Researcher: The site on this bacterial antibiotic biosynthesis monooxygenase is largely helical and mixes hydrophobic side chains with charged and polar ones. How does an antibody Fv cover the greasy parts while satisfying the polar groups?

Target sequence: MGEIIVNAVLTVKAGLADQVFPILSTVYKATQNEPGCLRYTLHQSIENEHQFMLYEVYQDEAALEAHIASDHYKAYREQIELYLEDRQVTKYVEMTF

Starting Fv: VH: QVQLVQSGAEVKKPGSSVKVSCKASGGEDILYRISWVRQAPGQGLEYLGWIDDFLGIRKYNEKFKGRVTITADKSTSTAYMELSSLRSEDTAVYYCAREEFSFPVIHIPEFYWGQGTMVTVSS VL: DVVMTQSPLSLPVTLGQPASISCRSSQSLQLGPGGDFLYWFQQRPGQSPRRLIYKTSNRDSGVPDRFSGSGSGTDFTLKISRVEAEDVGVYYCMQGLQSPPTFGQGTKLEIK

Computed backbone of the complex, before any changes:
Amino acid sequence: MGEIIVNAVLTVKAGLADQVFPILSTVYKATQNEPGCLRYTLHQSIENEHQFMLYEVYQDEAALEAHIASDHYKAYREQIELYLEDRQVTKYVEMTF
Amino acid sequence: QVQLVQSGAEVKKPGSSVKVSCKASGGEDILYRISWVRQAPGQGLEYLGWIDDFLGIRKYNEKFKGRVTITADKSTSTAYMELSSLRSEDTAVYYCAREEFSFPVIHIPEFYWGQGTMVTVSS
Amino acid sequence: DVVMTQSPLSLPVTLGQPASISCRSSQSLQLGPGGDFLYWFQQRPGQSPRRLIYKTSNRDSGVPDRFSGSGSGTDFTLKISRVEAEDVGVYYCMQGLQSPPTFGQGTKLEIK
């Protein structure tokens, strides 16, 4: 199986977006050091300032598993939980023709 | 160990602008936020806004949105606050404050203040 | 904006005696477990502010243990068990949950 694409959409509780920036910035910075993470980008919705999207690309399933097992991933998940209204994560593989 | 050094005192006429600088030393590779707070003579503290050092995200107190611009220059570790259309009510000491975030700790930032910059607006 | 109301605004205290400062917010500062988003700052005469307490009851590094914070929801208290001369200054509560952060009016502590 080729590269694994992850799209994580985070909806922050109303009024609390400023609280998550340090959390998201920290996991963003730490994930840049993962050799198996090919891309990790954070996006804020132009339509809803409380909605964010992480676009992630991993070399393979083992790289994704390494990300999920990391201390910075576990810390991010623990810290952000109280601020979220919703979190939807979808995995993809690129379709090639 | 972090030190925040602000630019010197300024005397301004009404209708002009002022730009206060805040230079940080130390704290490399640490996520931090620079906040701006002012204190009119004999009065309490009032939040102006902040900038995130890593992402460059800026937030303003809506009371000052439109008159306050907060920027940063990563190459010099310097943040700036500019207040336009000055009024006598803007006479205050302007502080920068740095919040440093330790990971993976639950948002317990270390907190450092600059020495303050007196801005006097008089005709 | 969240309104923060301190009392008293002036607090003369005899050296060695306890002091207590109240802070009330117009909205709950509670978000799950882990402490409410209420902070205490000290500003000594002629100095920049200094954070004493974060998230209701946690002392910052280097803050003497005679300072303690308590409270929940909308009602918070800063206590000094034995006031020392160096404690003279103005004390501010701040809420850090809703944007923008907002401060109380300040409580001026003086030695009488």

Modeller: All structures and binding effects here are computed predictions, not experimental measurements. Binder residues carry VH or VL, and the rest are the target's. Numbering is sequential along each chain.

Researcher: Does VL Gly96Pro raise predicted binding?

Modeller: It does, and this variant becomes the reference. Both residues make a backbone hydrogen bond from CDR-L3 to Gln19. Elsewhere, VH Phe103 gains contact with Asp71, while VH Ile106 meets Pro22 and forms a backbone hydrogen bond to Gln79. Proline may help by stiffening its loop.

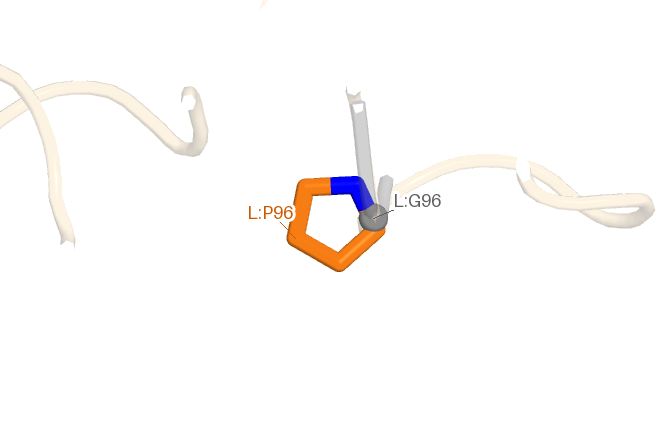
VL Gly96Pro, old in gray and new in orange, with no target residue near enough to appear in blue. These views use one predicted model apiece and draw its polar contacts as dashes; the text follows the consensus of the predictions, so the two can differ.

Researcher: Does VL Leu97Asp make a better binder?

Modeller: No, a far worse one is predicted, with no reliable pose. This CDR-L3 leucine rests against Leu16 and makes a backbone hydrogen bond to Gln19. A carboxylate probably suits that hydrophobic neighbour poorly.

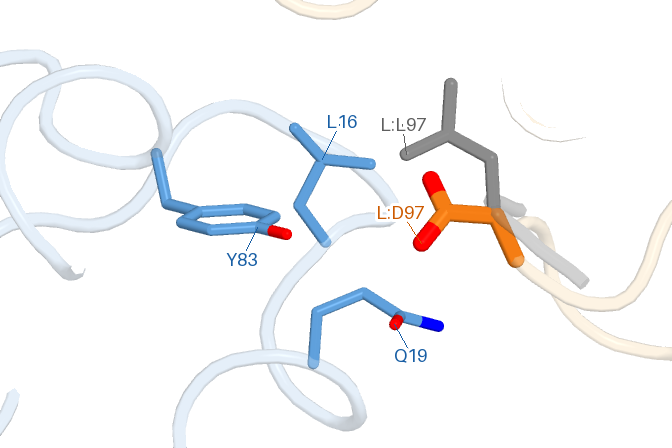
VL Leu97Asp, overlaid on the reference pose, with target Leu16, Gln19 and Tyr83.

Researcher: Up, down or flat: where does VH Arg33Tyr send predicted binding?

Modeller: Sharply down. The CDR-H1 arginine donates a hydrogen bond to the backbone of Asp18. Tyrosine removes the charge and may miss that bond, though the variant's placement is uncertain.

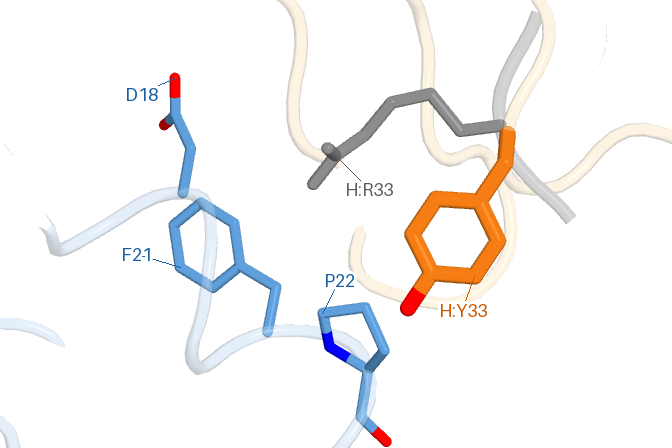
VH Arg33Tyr, overlaid on the reference pose, with target Asp18, Phe21 and Pro22.

Researcher: What is the net effect of VH Arg33Asn/VL Leu31His?

Modeller: A large predicted loss, without a dependable pose. Asparagine may be too short to reach Asp18, and histidine is more polar than the CDR-L1 leucine nestled against Leu16, Leu82 and Tyr83. Either mutation could be responsible.

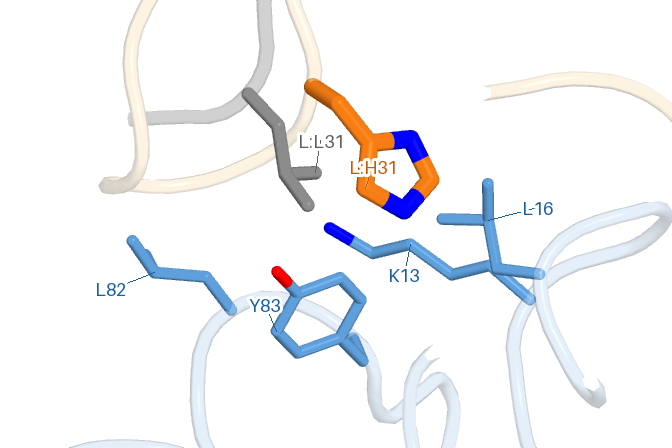
VL Leu31His, overlaid on the reference pose, with target Lys13, Leu16, Leu82 and Tyr83.

Researcher: Is VH Pro104Val/VL Pro96Ser expected to increase affinity?

Modeller: No, a large decrease is expected. VH Pro104 in CDR-H3 makes a backbone hydrogen bond to Gln79, as VL Pro96 does to Gln19. Replacing both prolines may loosen the loops, but no clear pose emerges to show it.

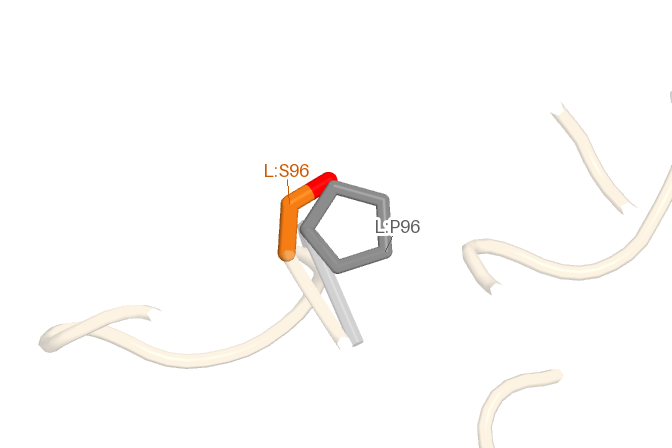
VL Pro96Ser, with no target residue close enough to draw.

Researcher: Should VH Phe103Trp/VL Gly32Ala enhance or reduce affinity?

Modeller: It is expected to reduce it greatly. VH Phe103 in CDR-H3 lies against Asp71, His72 and Ala75, while VL Gly32 in CDR-L1 grazes Leu82. Both mutations add bulk, but without a trustworthy pose, crowding is only a guess.

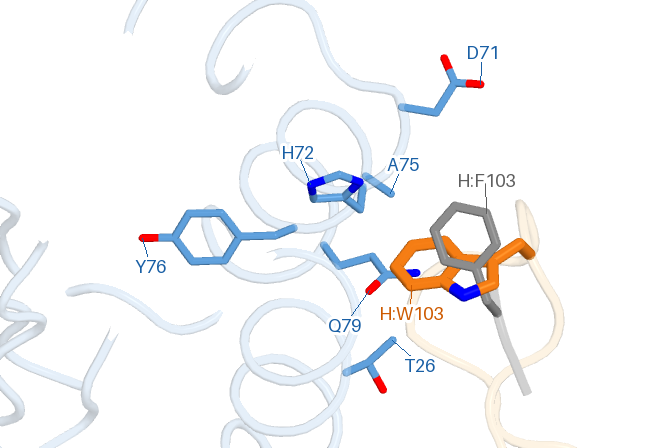
VH Phe103Trp with target Thr26, Asp71, His72, Ala75, Tyr76 and Gln79.

Researcher: Does VL Gly32Val raise binding?

Modeller: It doesn't; predicted binding falls. Valine makes fuller contact with Leu82, but VH Phe103 loses Asp71 and Ala75, and VH Pro104 loses its bond to Gln79. The local gain seems to unseat CDR-H3.

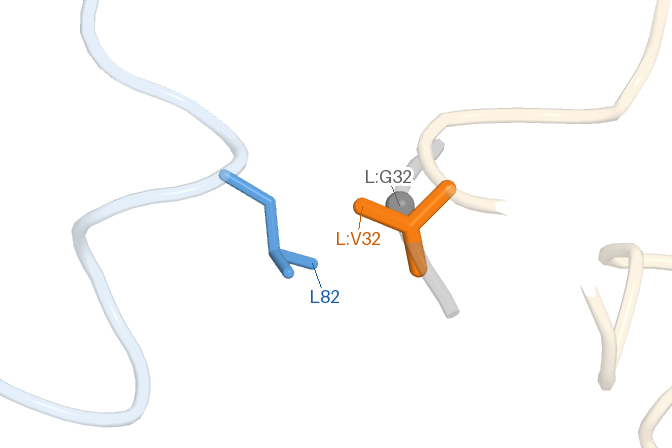
VL Gly32Val with target Leu82.

Researcher: Does VH Lys59Tyr improve the binder?

Modeller: No, it is predicted to be far worse, and cannot be placed reliably. This CDR-H2 lysine lies against Asp18 and forms a salt bridge with it, which neutral tyrosine cannot reproduce.

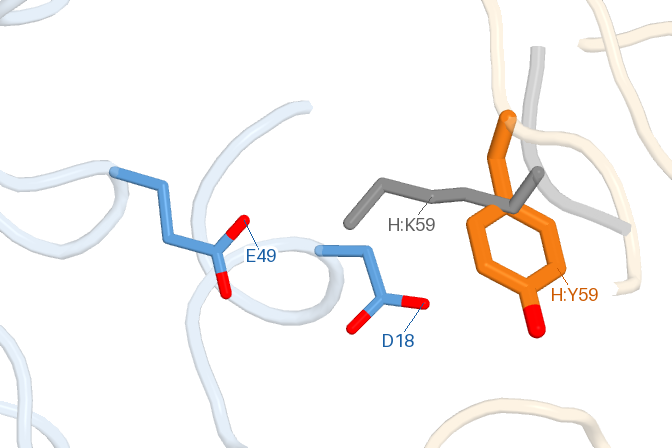
VH Lys59Tyr with target Asp18 and Glu49.

Researcher: Up, down or flat for VH Phe54Trp/VL Leu97Thr?

Modeller: Far down in the prediction, with the pose unresolved. VH Phe54 in CDR-H2 contacts Phe21 and Ser25, where tryptophan might be too large. Threonine might cover Leu16 less well than VL Leu97. The effects cannot be separated.

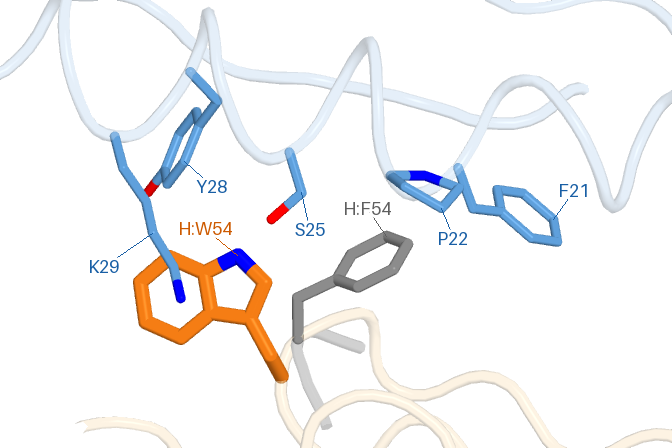
VH Phe54Trp, overlaid on the reference pose, with target Phe21, Pro22, Ser25, Tyr28 and Lys29.

Researcher: What is the net effect of VL Pro96His/VL Gln98Trp?

Modeller: Essentially none is predicted, so the reference stays. Histidine keeps the backbone bond to Gln19. VL Gln98 only brushes Ala14, Gly15 and Leu16, whereas tryptophan settles against the latter two. That packing might offset losing proline, or neither change may matter much.

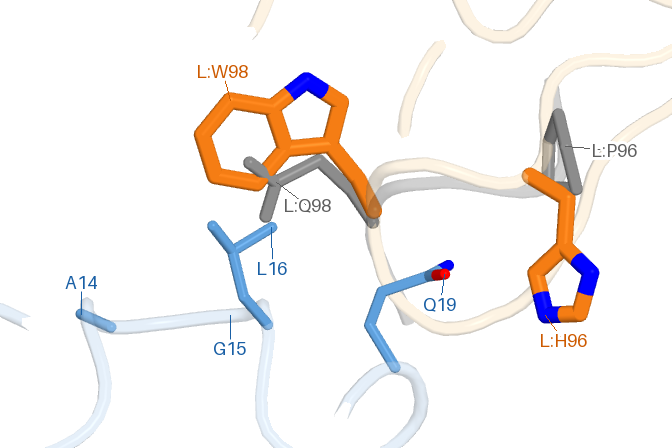
VL Pro96His/VL Gln98Trp with target Ala14, Gly15, Leu16 and Gln19.

Researcher: Is VH Trp50Lys expected to increase affinity?

Modeller: No, a steep decrease is expected, with no settled pose. This CDR-H2 tryptophan covers Asp18 and Phe21. Lysine could in principle pair with the aspartate, but apparently cannot replace the broad ring.

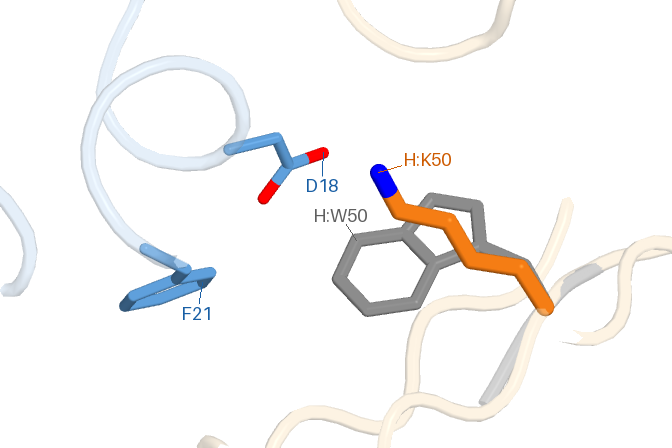
VH Trp50Lys, overlaid on the reference pose, with target Asp18 and Phe21.

Researcher: Is VL Ser99Ala enhancing or reducing?

Modeller: It is expected to reduce affinity. The CDR-L3 serine only skims Asp18 in the reference, though they share a hydrogen bond in the starting design. Its hydroxyl may matter, but the variant's pose is too uncertain to tell.

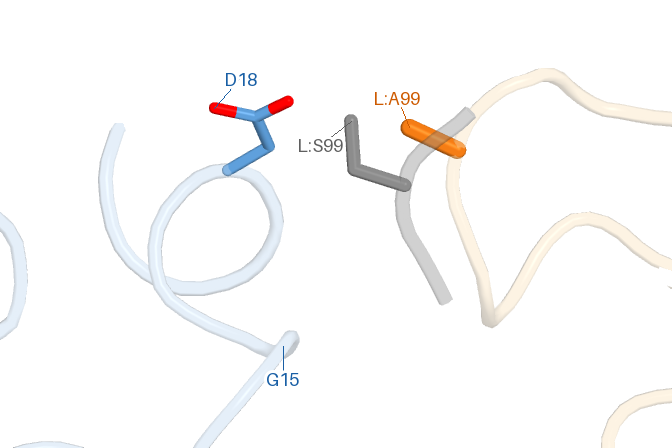
VL Ser99Ala with target Gly15 and Asp18.

Researcher: Does VH Phe54Ile raise binding?

Modeller: No, it lowers predicted binding. Isoleucine keeps Ser25 and exchanges Phe21 for Tyr28 and Lys29, while VH Ile106 loses its backbone bond to Gln79. A flat ring may fit this helix better than a branched chain.

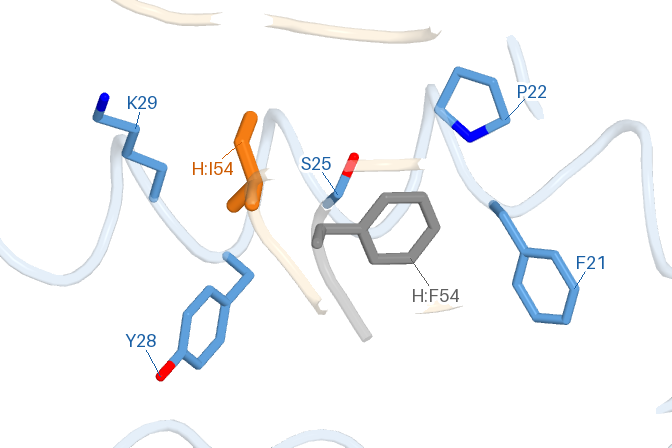
VH Phe54Ile with target Phe21, Pro22, Ser25, Tyr28 and Lys29.

Researcher: Does VH Phe101Pro make a better binder?

Modeller: No, a much worse one is predicted, lacking a credible pose. The CDR-H3 phenylalanine sits against Pro22. Proline removes that aromatic surface and may also distort the loop.

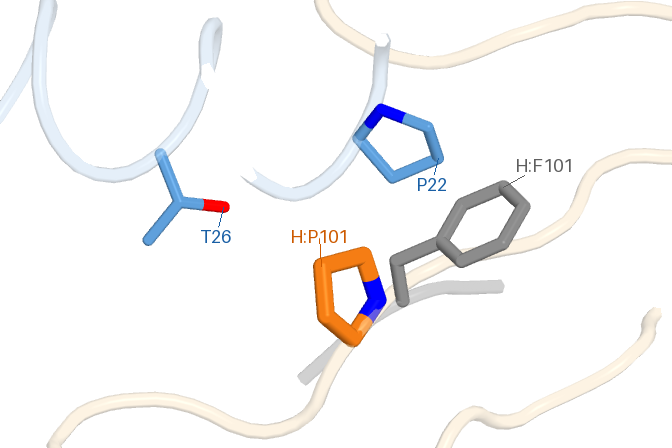
VH Phe101Pro with target Pro22 and Thr26.

Researcher: Up, down or flat for VL Leu31Lys?

Modeller: Predicted binding goes far down, and the new contacts are uncertain. Lysine brings a charge to where leucine meets Leu16, Leu82 and Tyr83, and burying it there is probably costly.

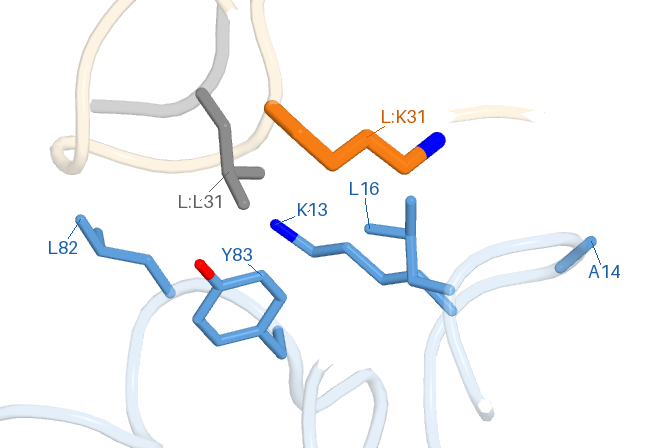
VL Leu31Lys, overlaid on the reference pose, with target Lys13, Leu16, Leu82 and Tyr83.

Researcher: What is the net effect of VH Ile30Asp/VH Asp52Phe?

Modeller: A large predicted gain, and both join VL Pro96 in the new reference. VH Ile30 in CDR-H1 has no steady target contact, whereas aspartate forms a salt bridge with Lys29. VH Asp52 in CDR-H2 hardly reaches Phe21, whereas phenylalanine covers Phe21, Pro22 and Ser25. Charge pairing and hydrophobic burial both plausibly help, but neither is isolated.

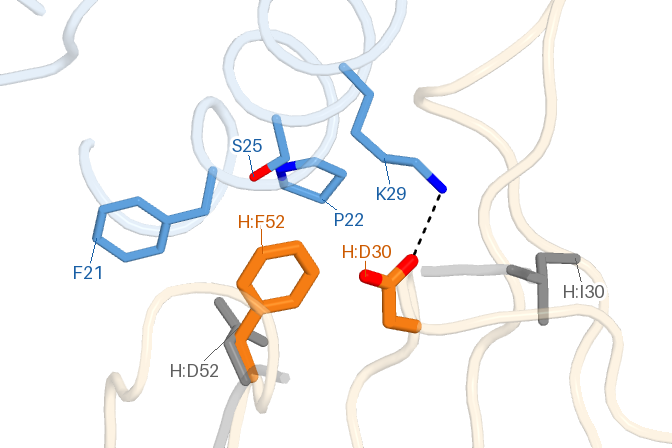
VH Ile30Asp/VH Asp52Phe with target Phe21, Pro22, Ser25 and Lys29.

Researcher: Is VL Leu31Asn/VL Pro96Leu expected to increase affinity?

Modeller: No, a decrease is expected. Packing against Leu16, Leu82 and Tyr83 fades to glancing contact with those residues and Lys13. VL Leu96 keeps its backbone bond to Gln19, but VL Leu97 loses its own. Weaker packing, an altered loop or both could explain it.

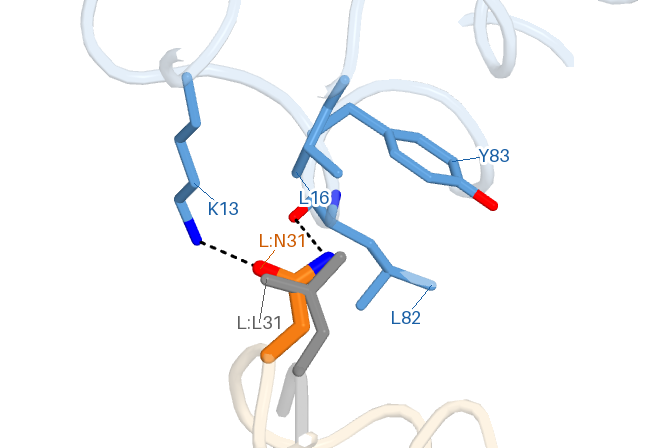
VL Leu31Asn with target Lys13, Leu16, Leu82 and Tyr83.

Researcher: Is VH Phe103Trp alone expected to enhance or reduce affinity?

Modeller: Neither, so the reference stays. Both rings contact Thr26, Asp71, His72 and Ala75, although VH His107 loses its backbone bond to Gln79. This tolerance casts suspicion on VL Gly32Ala in the earlier pair, but the reference has changed since.

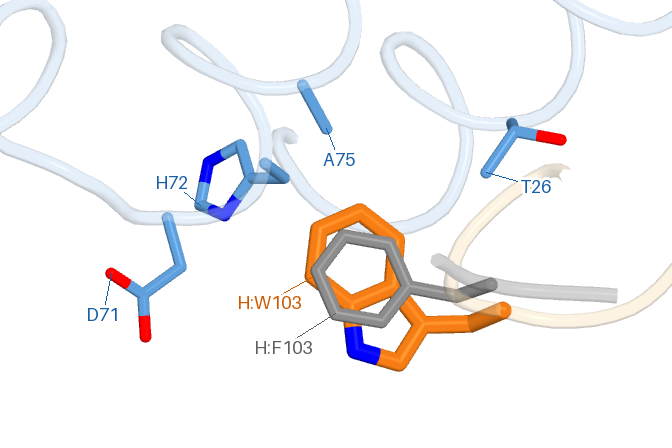
VH Phe103Trp with target Thr26, Asp71, His72 and Ala75.

Researcher: Which design is best overall?

Modeller: VH Ile30Asp/VH Asp52Phe/VL Gly96Pro, predicted to bind far better than the start, with a confidently modelled interface.

Its sequence: VH: QVQLVQSGAEVKKPGSSVKVSCKASGGEDDLYRISWVRQAPGQGLEYLGWIFDFLGIRKYNEKFKGRVTITADKSTSTAYMELSSLRSEDTAVYYCAREEFSFPVIHIPEFYWGQGTMVTVSS VL: DVVMTQSPLSLPVTLGQPASISCRSSQSLQLGPGGDFLYWFQQRPGQSPRRLIYKTSNRDSGVPDRFSGSGSGTDFTLKISRVEAEDVGVYYCMQPLQSPPTFGQGTKLEIK

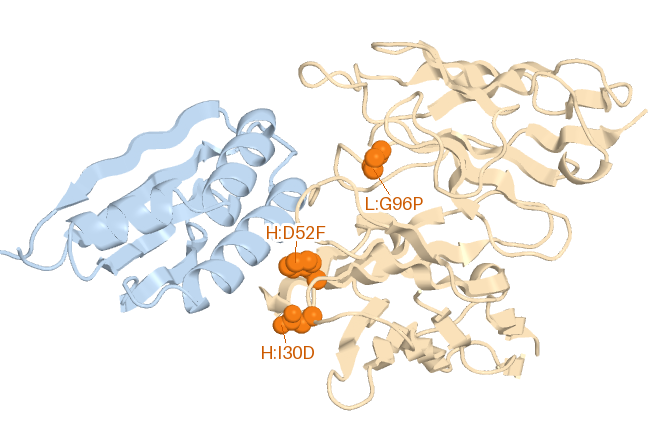
The final complex, target pale blue and binder pale orange, with side chains that differ from the start as orange spheres.

Researcher: What does this target want from a binder?

Modeller: The predictions favor aromatic cover around Phe21, Pro22 and Ser25, from VH Trp50, VH Phe52, VH Phe54 and VH Phe101. Complementary charges flank it: VH Lys59 for Asp18, and VH Asp29 and VH Asp30 for Lys29. VH position 103 accepts phenylalanine or tryptophan near His72, while the CDR-H3 backbone bonds to Gln79.

In VL, they favor leucines at 31 and 97 around target Leu16, proline at 96 with its backbone bond to Gln19, and serine at 99 beside Asp18. They argue against charging those leucines, enlarging VL Gly32, removing the aromatic rings or neutralizing VH Lys59. They also favor keeping VH Arg33, although its bond to Asp18 is not among the final contacts.